Biochemist: The target is the chromosome partitioning protein ParA from Planctomycetota: MVGILHTVNTTRIISLLNQKGGVGKTTTTVNLAAAIANAGHRVLVVDLDPQTHLGLHFGIDEAAVSVYDLLIEDETTVEQARLKARPNIDLVTSEVDLAAAESELASKTNRHDLLKQKLDAIKSEYDYILIDCPPSLGLLTINALAASNELIVPMQAHFLALQGVSRLFETVRLLVDGINPSLSVTGVVLCMFEGQTNLAKEVVTDLSEFFEASREHALPWSHCTILDPPIRRNVKLAEAPSFGQTIFDYEPECAGAKDYAKLAQSVMQANQPQTSQVIEVKSTEELSDPISHDAQ

The starting design is an 86-residue minibinder: SATQMLQAFFRKSFFKAIAYLMEKFGELGQDKYIDQLKVVEKKLEKFKKDAPKMSDAEVYKKLDDFTELLEGYFDRLEELEAEAAQ

A model of the two together, with the target as the first chain:
Amino acid sequence: MVGILHTVNTTRIISLLNQKGGVGKTTTTVNLAAAIANAGHRVLVVDLDPQTHLGLHFGIDEAAVSVYDLLIEDETTVEQARLKARPNIDLVTSEVDLAAAESELASKTNRHDLLKQKLDAIKSEYDYILIDCPPSLGLLTINALAASNELIVPMQAHFLALQGVSRLFETVRLLVDGINPSLSVTGVVLCMFEGQTNLAKEVVTDLSEFFEASREHALPWSHCTILDPPIRRNVKLAEAPSFGQTIFDYEPECAGAKDYAKLAQSVMQANQPQTSQVIEVKSTEELSDPISHDAQ
Amino acid sequence: SATQMLQAFFRKSFFKAIAYLMEKFGELGQDKYIDQLKVVEKKLEKFKKDAPKMSDAEVYKKLDDFTELLEGYFDRLEELEAEAAQ
């Protein structure tokens, strides 16, 4: 009998959410999951967005049992719903009927905890559970956040994106005060990043100052950082879903694949004892911008 | 407080967005949009003064309204920049 490796893991349940669509949320969920799985970790991806077909990114377009069935039917289990998407990646798919589910769920006495109860039964089988949330703050998103330990916010470096982050953080604070005291914000992922523009530099500076000011307070985002690296604008990231492929399947040597591989390392190191910041941003007295240059 | 920190962050970003739009419309000779944005800026200053007397729900509703309004100006700027490149 050869040596036994004992890994004591608490499953990390991470929601990915932004109220604005088209910010790279689903691409980040897919490629972060793929990168974490490539590092040898067991990953479950839960597609909670009725408007996207996350499964198509893995070449999966049919499921007999979806996340809709999981939430609506008390007897339906994650084992019945999950599909093997890749080595170390299981998937629970969405479906179009999920858009109507919120009215059906609203009458349930445990309406905020439905997803949590289903995931609790199987979470020990996974090191990471990634939940791709809809671009709303409705009952589906509340179910995701109630089930989660952590929130990651994919966003673009744009002035109006900051408003969406701030509103999302207020919602997180209310949830922490009420139904999920353990929820924290792990970080922001800058997507489709073009770091040489003055607009991007100003947004990064503003976010960094806000997070720095927040560290002195007992807030769910007190340890939130801009996760390193930003995901550069890359046409290969936009092409890969059309072929049912992750970026690692499609173009493993492109800038997007390298960015998501490094981002996954940052995410895996975050929220561990002694984990340090993944992006260091200095005070406003510094003259240079820490932002990576553009790469195409 | 957390709410005050978030509201200050909102106000900073909206004022910066207005300043950016006015600069860009000025580069394109678009005086009408500059004049409209001066009115928006005055409305934002009044909102800043009124916000302490409003409920949080009312404040966030107003911030959503400003977001939608400013998104419209960013869309128009993009259209005009594309036309100028012709």

Where do they meet?

Structural biologist: On a mostly helical surface of ParA, where nonpolar F159, L160, L162, F210 and W221 lie among polar and charged residues such as Q163, R167, E170 and D206. The binder covers it with helices 1 and 3. All the structures and outcomes we discuss come from computation, not from experiment.

Biochemist: Take that design as the baseline. Its F9, in helix 1, rests against ParA's L162, D206 and F210. I'm curious whether the substitution F9N leaves the target bound more firmly.

Structural biologist: No, less firmly, by prediction. The variant can't be placed reliably, but a small, polar asparagine probably covers L162 and F210 poorly.

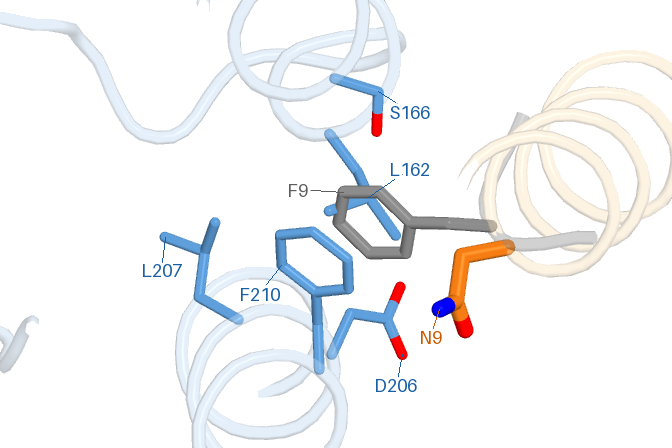
F9N is shown with the old side chain gray, the new one orange and target residues, including L162, D206 and F210, blue. Here and below, any dashes link polar atoms that lie close in one sampled model; the discussion ignores those that don't recur across predictions.

Biochemist: The binder's S13, in helix 1, grazes F159 and L162, while its E71, in helix 3, touches L160. Would S13D/E71D be expected to raise or lower binding?

Structural biologist: Lower it sharply, most likely. There is no trustworthy model of the complex. A charge beside nonpolar residues could be costly at 13, as could a shorter reach at 71, but the effects can't be separated.

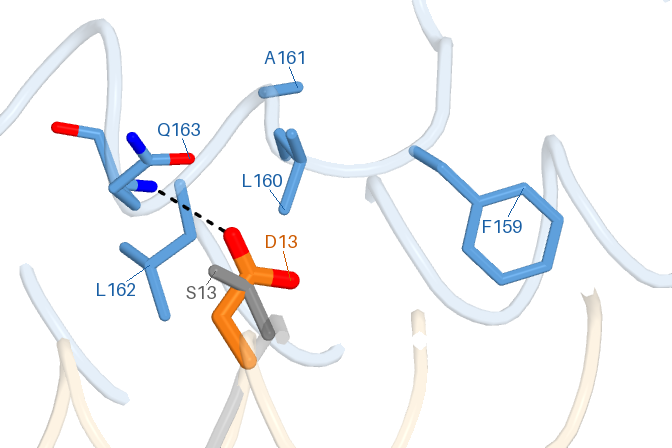
S13D is shown near target residues F159, L162 and Q163.

Biochemist: L6, in helix 1, contacts the target's S166, F169, E170, F210 and W221. Is binding gained or reduced with L6M?

Structural biologist: Neither; predicted binding is about unchanged, so leucine stays. Methionine keeps E170, F210 and W221 but gives up S166 and F169, which suggests those contacts are dispensable.

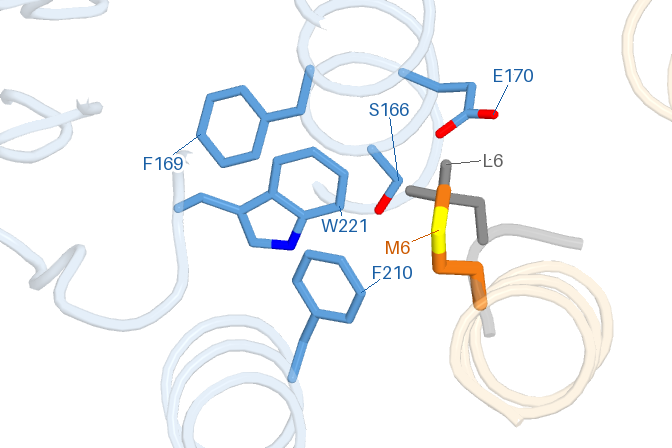
L6M is shown among target residues F169, E170, F210 and W221.

Biochemist: Back to the binder's F9, against L162, D206 and F210. Does F9E hold the target more firmly than the baseline does?

Structural biologist: No, far less firmly in the prediction, and its placement is uncertain. Glutamate removes the ring, as asparagine does, and would also bring a negative charge near ParA's D206, which may explain the larger loss.

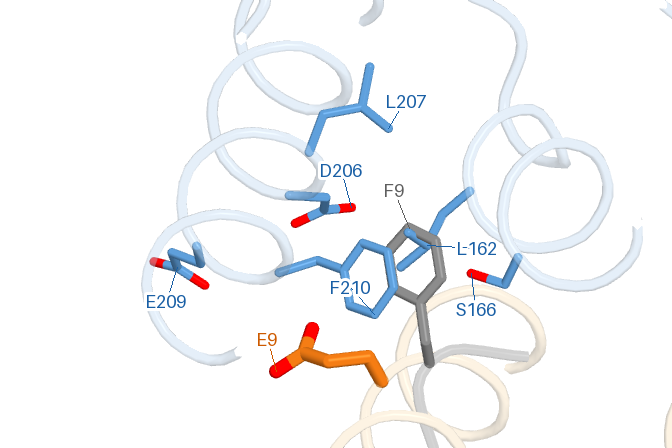
F9E is shown with target residues L162, D206, E209 and F210.

Biochemist: Would L6I, reshaping the binder leucine that spans S166, F169, E170, F210 and W221, raise or lower binding?

Structural biologist: Neither; binding is expected to stay about level, and the baseline stands. Isoleucine retains only F210 and W221, so covering that aromatic pair may be this position's main job.

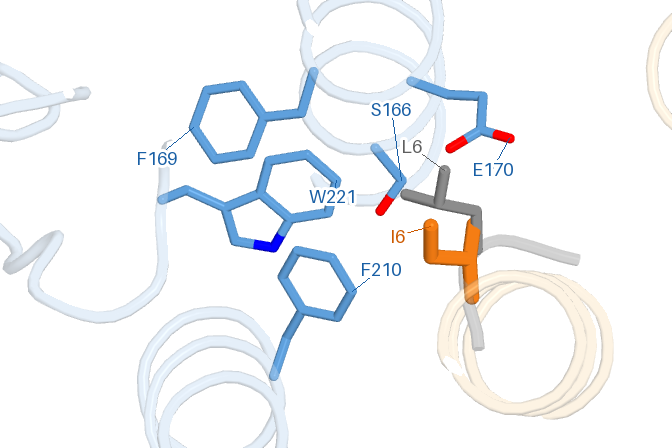
L6I is shown beside target residues F169, F210 and W221.

Biochemist: Is binding gained or reduced with S13L, where the binder's serine only brushes F159 and L162?

Structural biologist: Neither, as computed, so serine stays. Leucine settles against L162 and D206, but elsewhere contacts shift, and the binder's T3 loses its hydrogen bond to R173. The gains and losses may cancel.

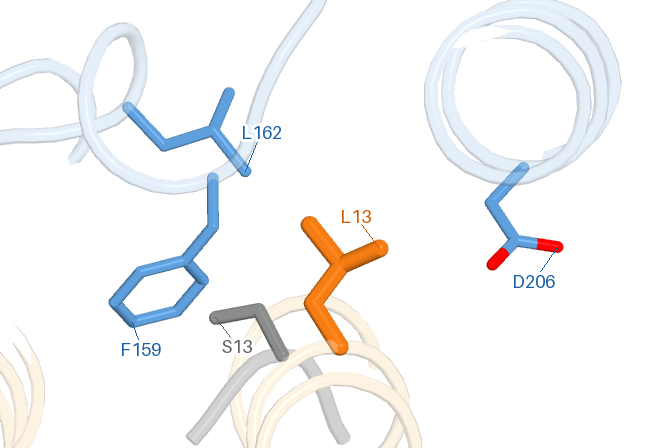
S13L is shown with target residues F159, L162 and D206.

Biochemist: F9S/A17L changes both the binder ring lying on L162, D206 and F210 and a helix 1 alanine touching F159. Is ParA bound more firmly?

Structural biologist: No, much less firmly, according to the prediction, with no dependable structure to inspect. Losing the ring would fit the other F9 variants, though a bulkier residue at 17 may contribute.

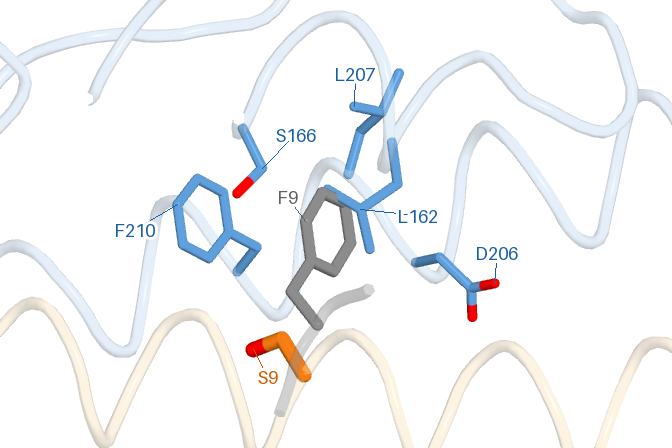
F9S is shown facing target residues L162, D206 and F210.

Biochemist: In helix 1, T3 hydrogen-bonds to ParA's R173, and K16 lies against F159 while forming a salt bridge with D206. Would T3R/K16M raise or lower binding?

Structural biologist: The expectation is that it lowers it. The binding geometry is unresolved, but methionine can't form that salt bridge, and arginine might be repelled by R173. Either could be responsible.

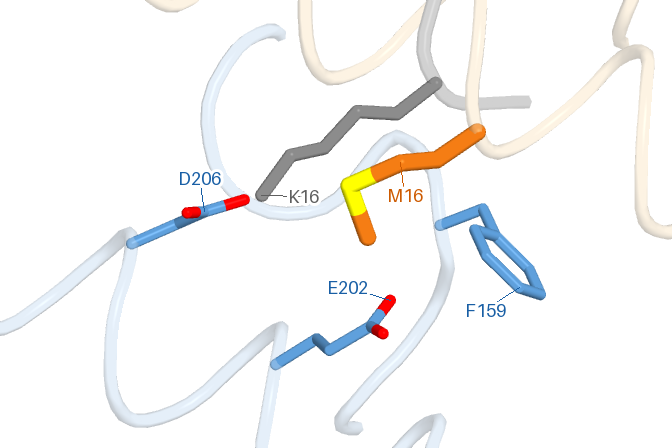
K16M is shown near target residues F159, E202 and D206.

Biochemist: F14, also in helix 1, leans on the target's L160 and Q163. Is binding gained or reduced with F14L?

Structural biologist: Gained, by prediction, and this variant becomes the baseline. Leucine only skims L160, while the binder's T3 picks up contact with E170. Those contacts hardly explain the gain; perhaps the ring is too bulky for this spot.

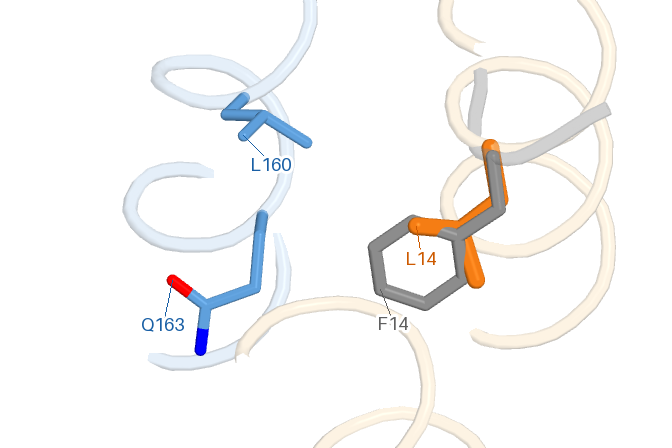
F14L is shown beside target residues L160 and Q163.

Biochemist: In this baseline, Y20 of helix 1 touches ParA's F159 and L199. I wonder whether Y20E gives a firmer hold.

Structural biologist: No, the modelled hold is about as firm, and tyrosine stays. Glutamate keeps L199 and loses F159, while the binder's A17 reaches L160. A ring seems optional at 20.

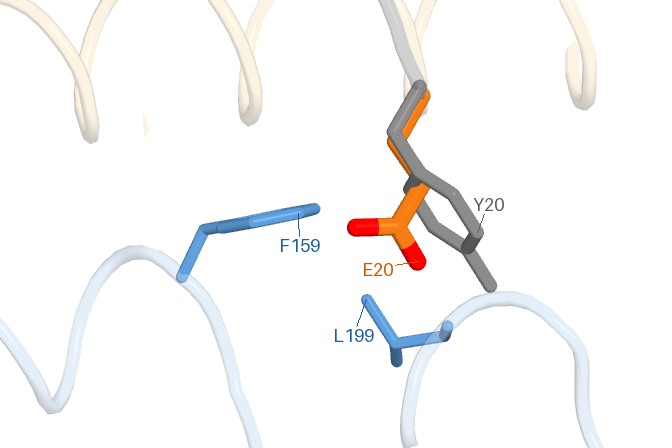
Y20E is shown with target residues F159 and L199.

Biochemist: Helix 1 also sets A2 against R173 and W221, and F10 against Q163, S166 and R167. Relative to the baseline, would A2R/F10I raise or lower binding?

Structural biologist: Lower it, the prediction says. Arginine trades W221 for L219 and remains beside the positive R173, while isoleucine keeps Q163 and S166 but no longer reaches R167. Charge repulsion, lost packing or both could account for it.

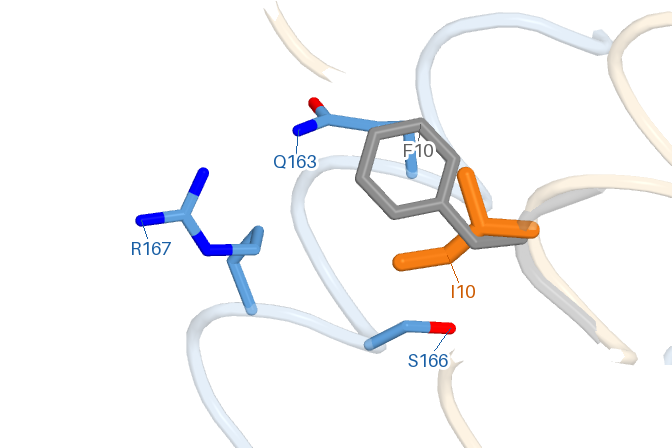
F10I is shown near target residues Q163, S166 and R167.

Biochemist: The binder's K16 touches F159 and pairs with D206, and its D64, in helix 3, pairs with R167. Is binding gained or reduced with K16F/D64E?

Structural biologist: Reduced, as computed. E64 preserves the salt bridge to R167, whereas F16 touches F159 and D206 without any charge pairing. That points toward position 16, though this variant doesn't isolate it.

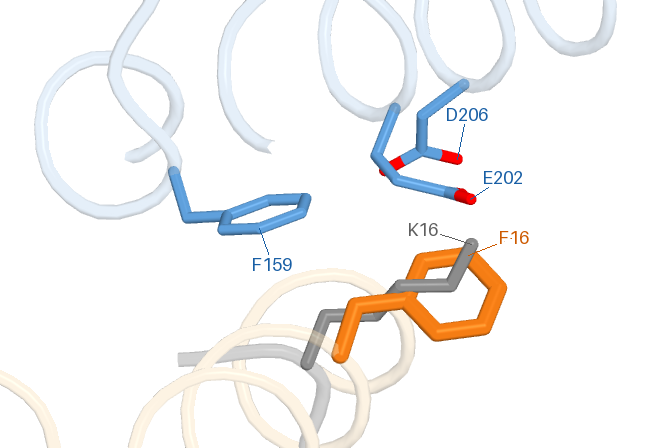
K16F is shown alongside target residues F159, E202 and D206.

Biochemist: Does Y20W, enlarging the binder ring on F159 and L199, leave ParA bound more firmly?

Structural biologist: No, about as firmly in the model, so it isn't kept. Tryptophan meets the same partners. Together with Y20E, that suggests a tolerant position.

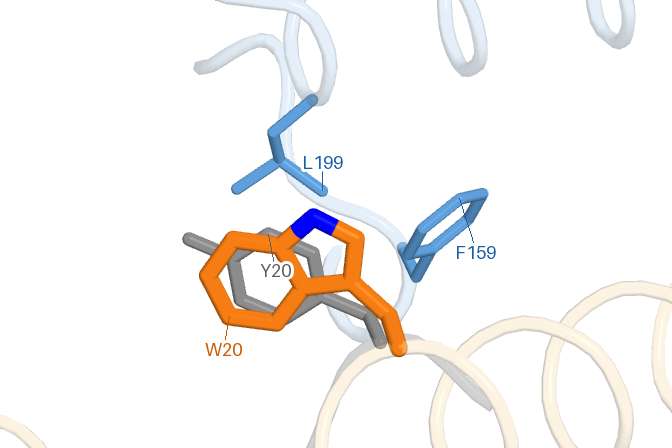
Y20W is shown next to target residues F159 and L199.

Biochemist: Would F10R, replacing the binder ring that lies along Q163, S166 and R167, be expected to raise or lower binding?

Structural biologist: Raise it, most likely, and it joins F14L in the baseline. Arginine keeps those contacts and adds hydrogen bonding to Q163, including through the backbone. The binder's S13 now hydrogen-bonds to Q163 too, and its Y60 to E170. This polar network apparently outweighs having the target's positive R167 nearby.

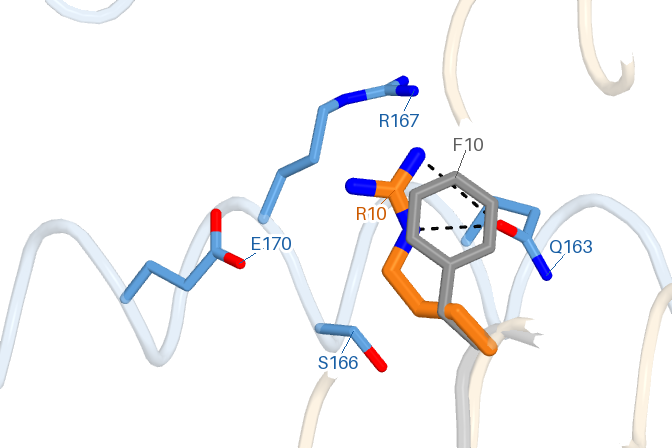
F10R is shown among target residues Q163, S166, R167 and E170.

Biochemist: Is binding gained or reduced with K16Y alone, at the binder lysine that contacts F159 and bridges to D206?

Structural biologist: Predicted binding is reduced. Tyrosine still touches both, but the salt bridge goes, as does the hydrogen bond from the binder's S13 to Q163. Every variant that removes this lysine fares worse, so its charge probably matters.

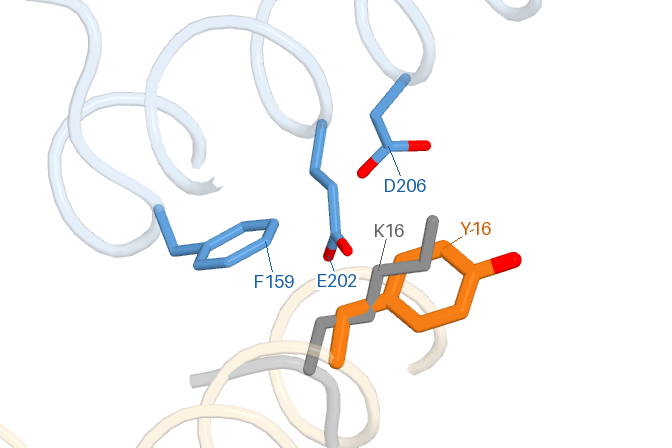
K16Y is shown with target residues F159, E202 and D206.

Biochemist: The binder's L14 now sits against Q163. I'd like to know whether L14Y holds ParA more firmly.

Structural biologist: No, far less firmly, as modelled. Tyrosine still contacts Q163, but the binder's R10 and S13 lose their hydrogen bonds to it, and a new salt bridge from K16 to ParA's E202 doesn't compensate. As with phenylalanine, a ring here may crowd the space around Q163.

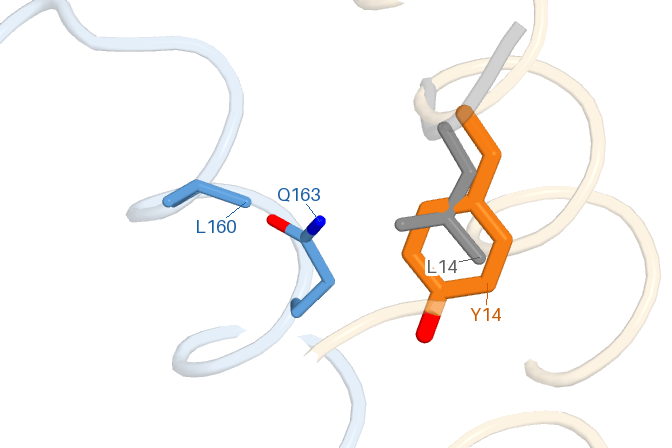
L14Y is shown near target residues L160 and Q163.

Biochemist: The binder's L6 contacts S166, F169, E170, F210 and W221, and its F74, in helix 3, rests on H158 and L160. Would L6I/F74D raise or lower binding?

Structural biologist: Raise it, by prediction, and both substitutions are kept. Isoleucine touches E170, F210 and W221. Aspartate stays against L160 and hydrogen-bonds to H158, in a target loop. Since L6I alone makes little difference, F74D is the likelier cause, although that comparison comes from an earlier baseline.

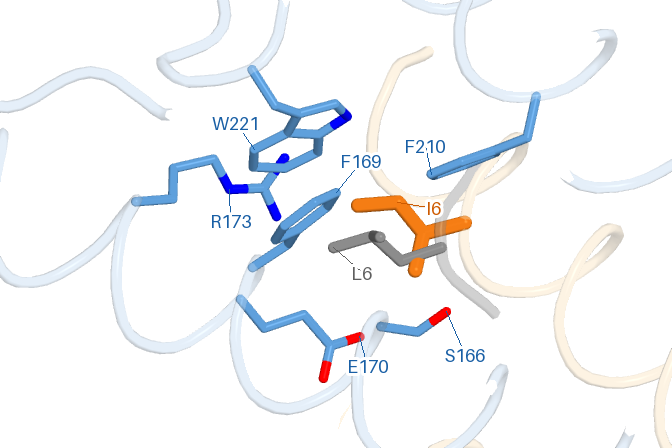
L6I is shown with target residues E170, R173, F210 and W221.

Biochemist: Which design comes out best overall?

Structural biologist: The one carrying L6I/F10R/F14L/F74D, which has a confidently modelled interface and is predicted to bind far better than the start: SATQMIQAFRRKSLFKAIAYLMEKFGELGQDKYIDQLKVVEKKLEKFKKDAPKMSDAEVYKKLDDFTELLEGYDDRLEELEAEAAQ

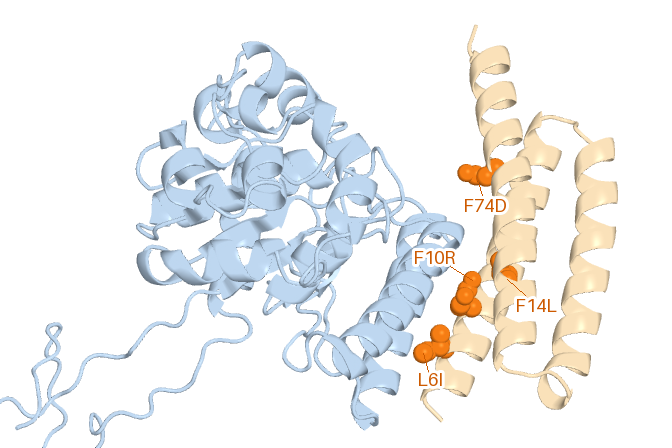
The whole final complex is shown with the target pale blue, the binder pale orange and the side chains that differ from the start as orange spheres.

Biochemist: So what does this target want from a binder?

Structural biologist: The predictions favor nonpolar anchors on helix 1, supported by well-placed polar groups. The anchors are phenylalanine at binder position 9, over ParA's L162 and F210, and leucine, isoleucine or methionine at 6, against F210 and W221. Lysine at 16 supplies a salt bridge to D206.

They also favor hydrogen bonds around the target's Q163. In the final design, the binder's R10, S13 and T67 all provide them, R10 also forms a salt bridge with E170, and leucine at 14 seems to leave room for that network. On helix 3, aspartate at 74 appears to suit H158.

They disfavor polar or acidic replacements at 9, aromatic rings at 14 and loss of the positive charge at 16. Aspartate at 13 or 71 and arginine at 2 or 3 are suspect, though seen only in paired substitutions. Extra bulk at 13 or 20 brings no predicted benefit, so matching the local chemistry appears to matter more than adding contact.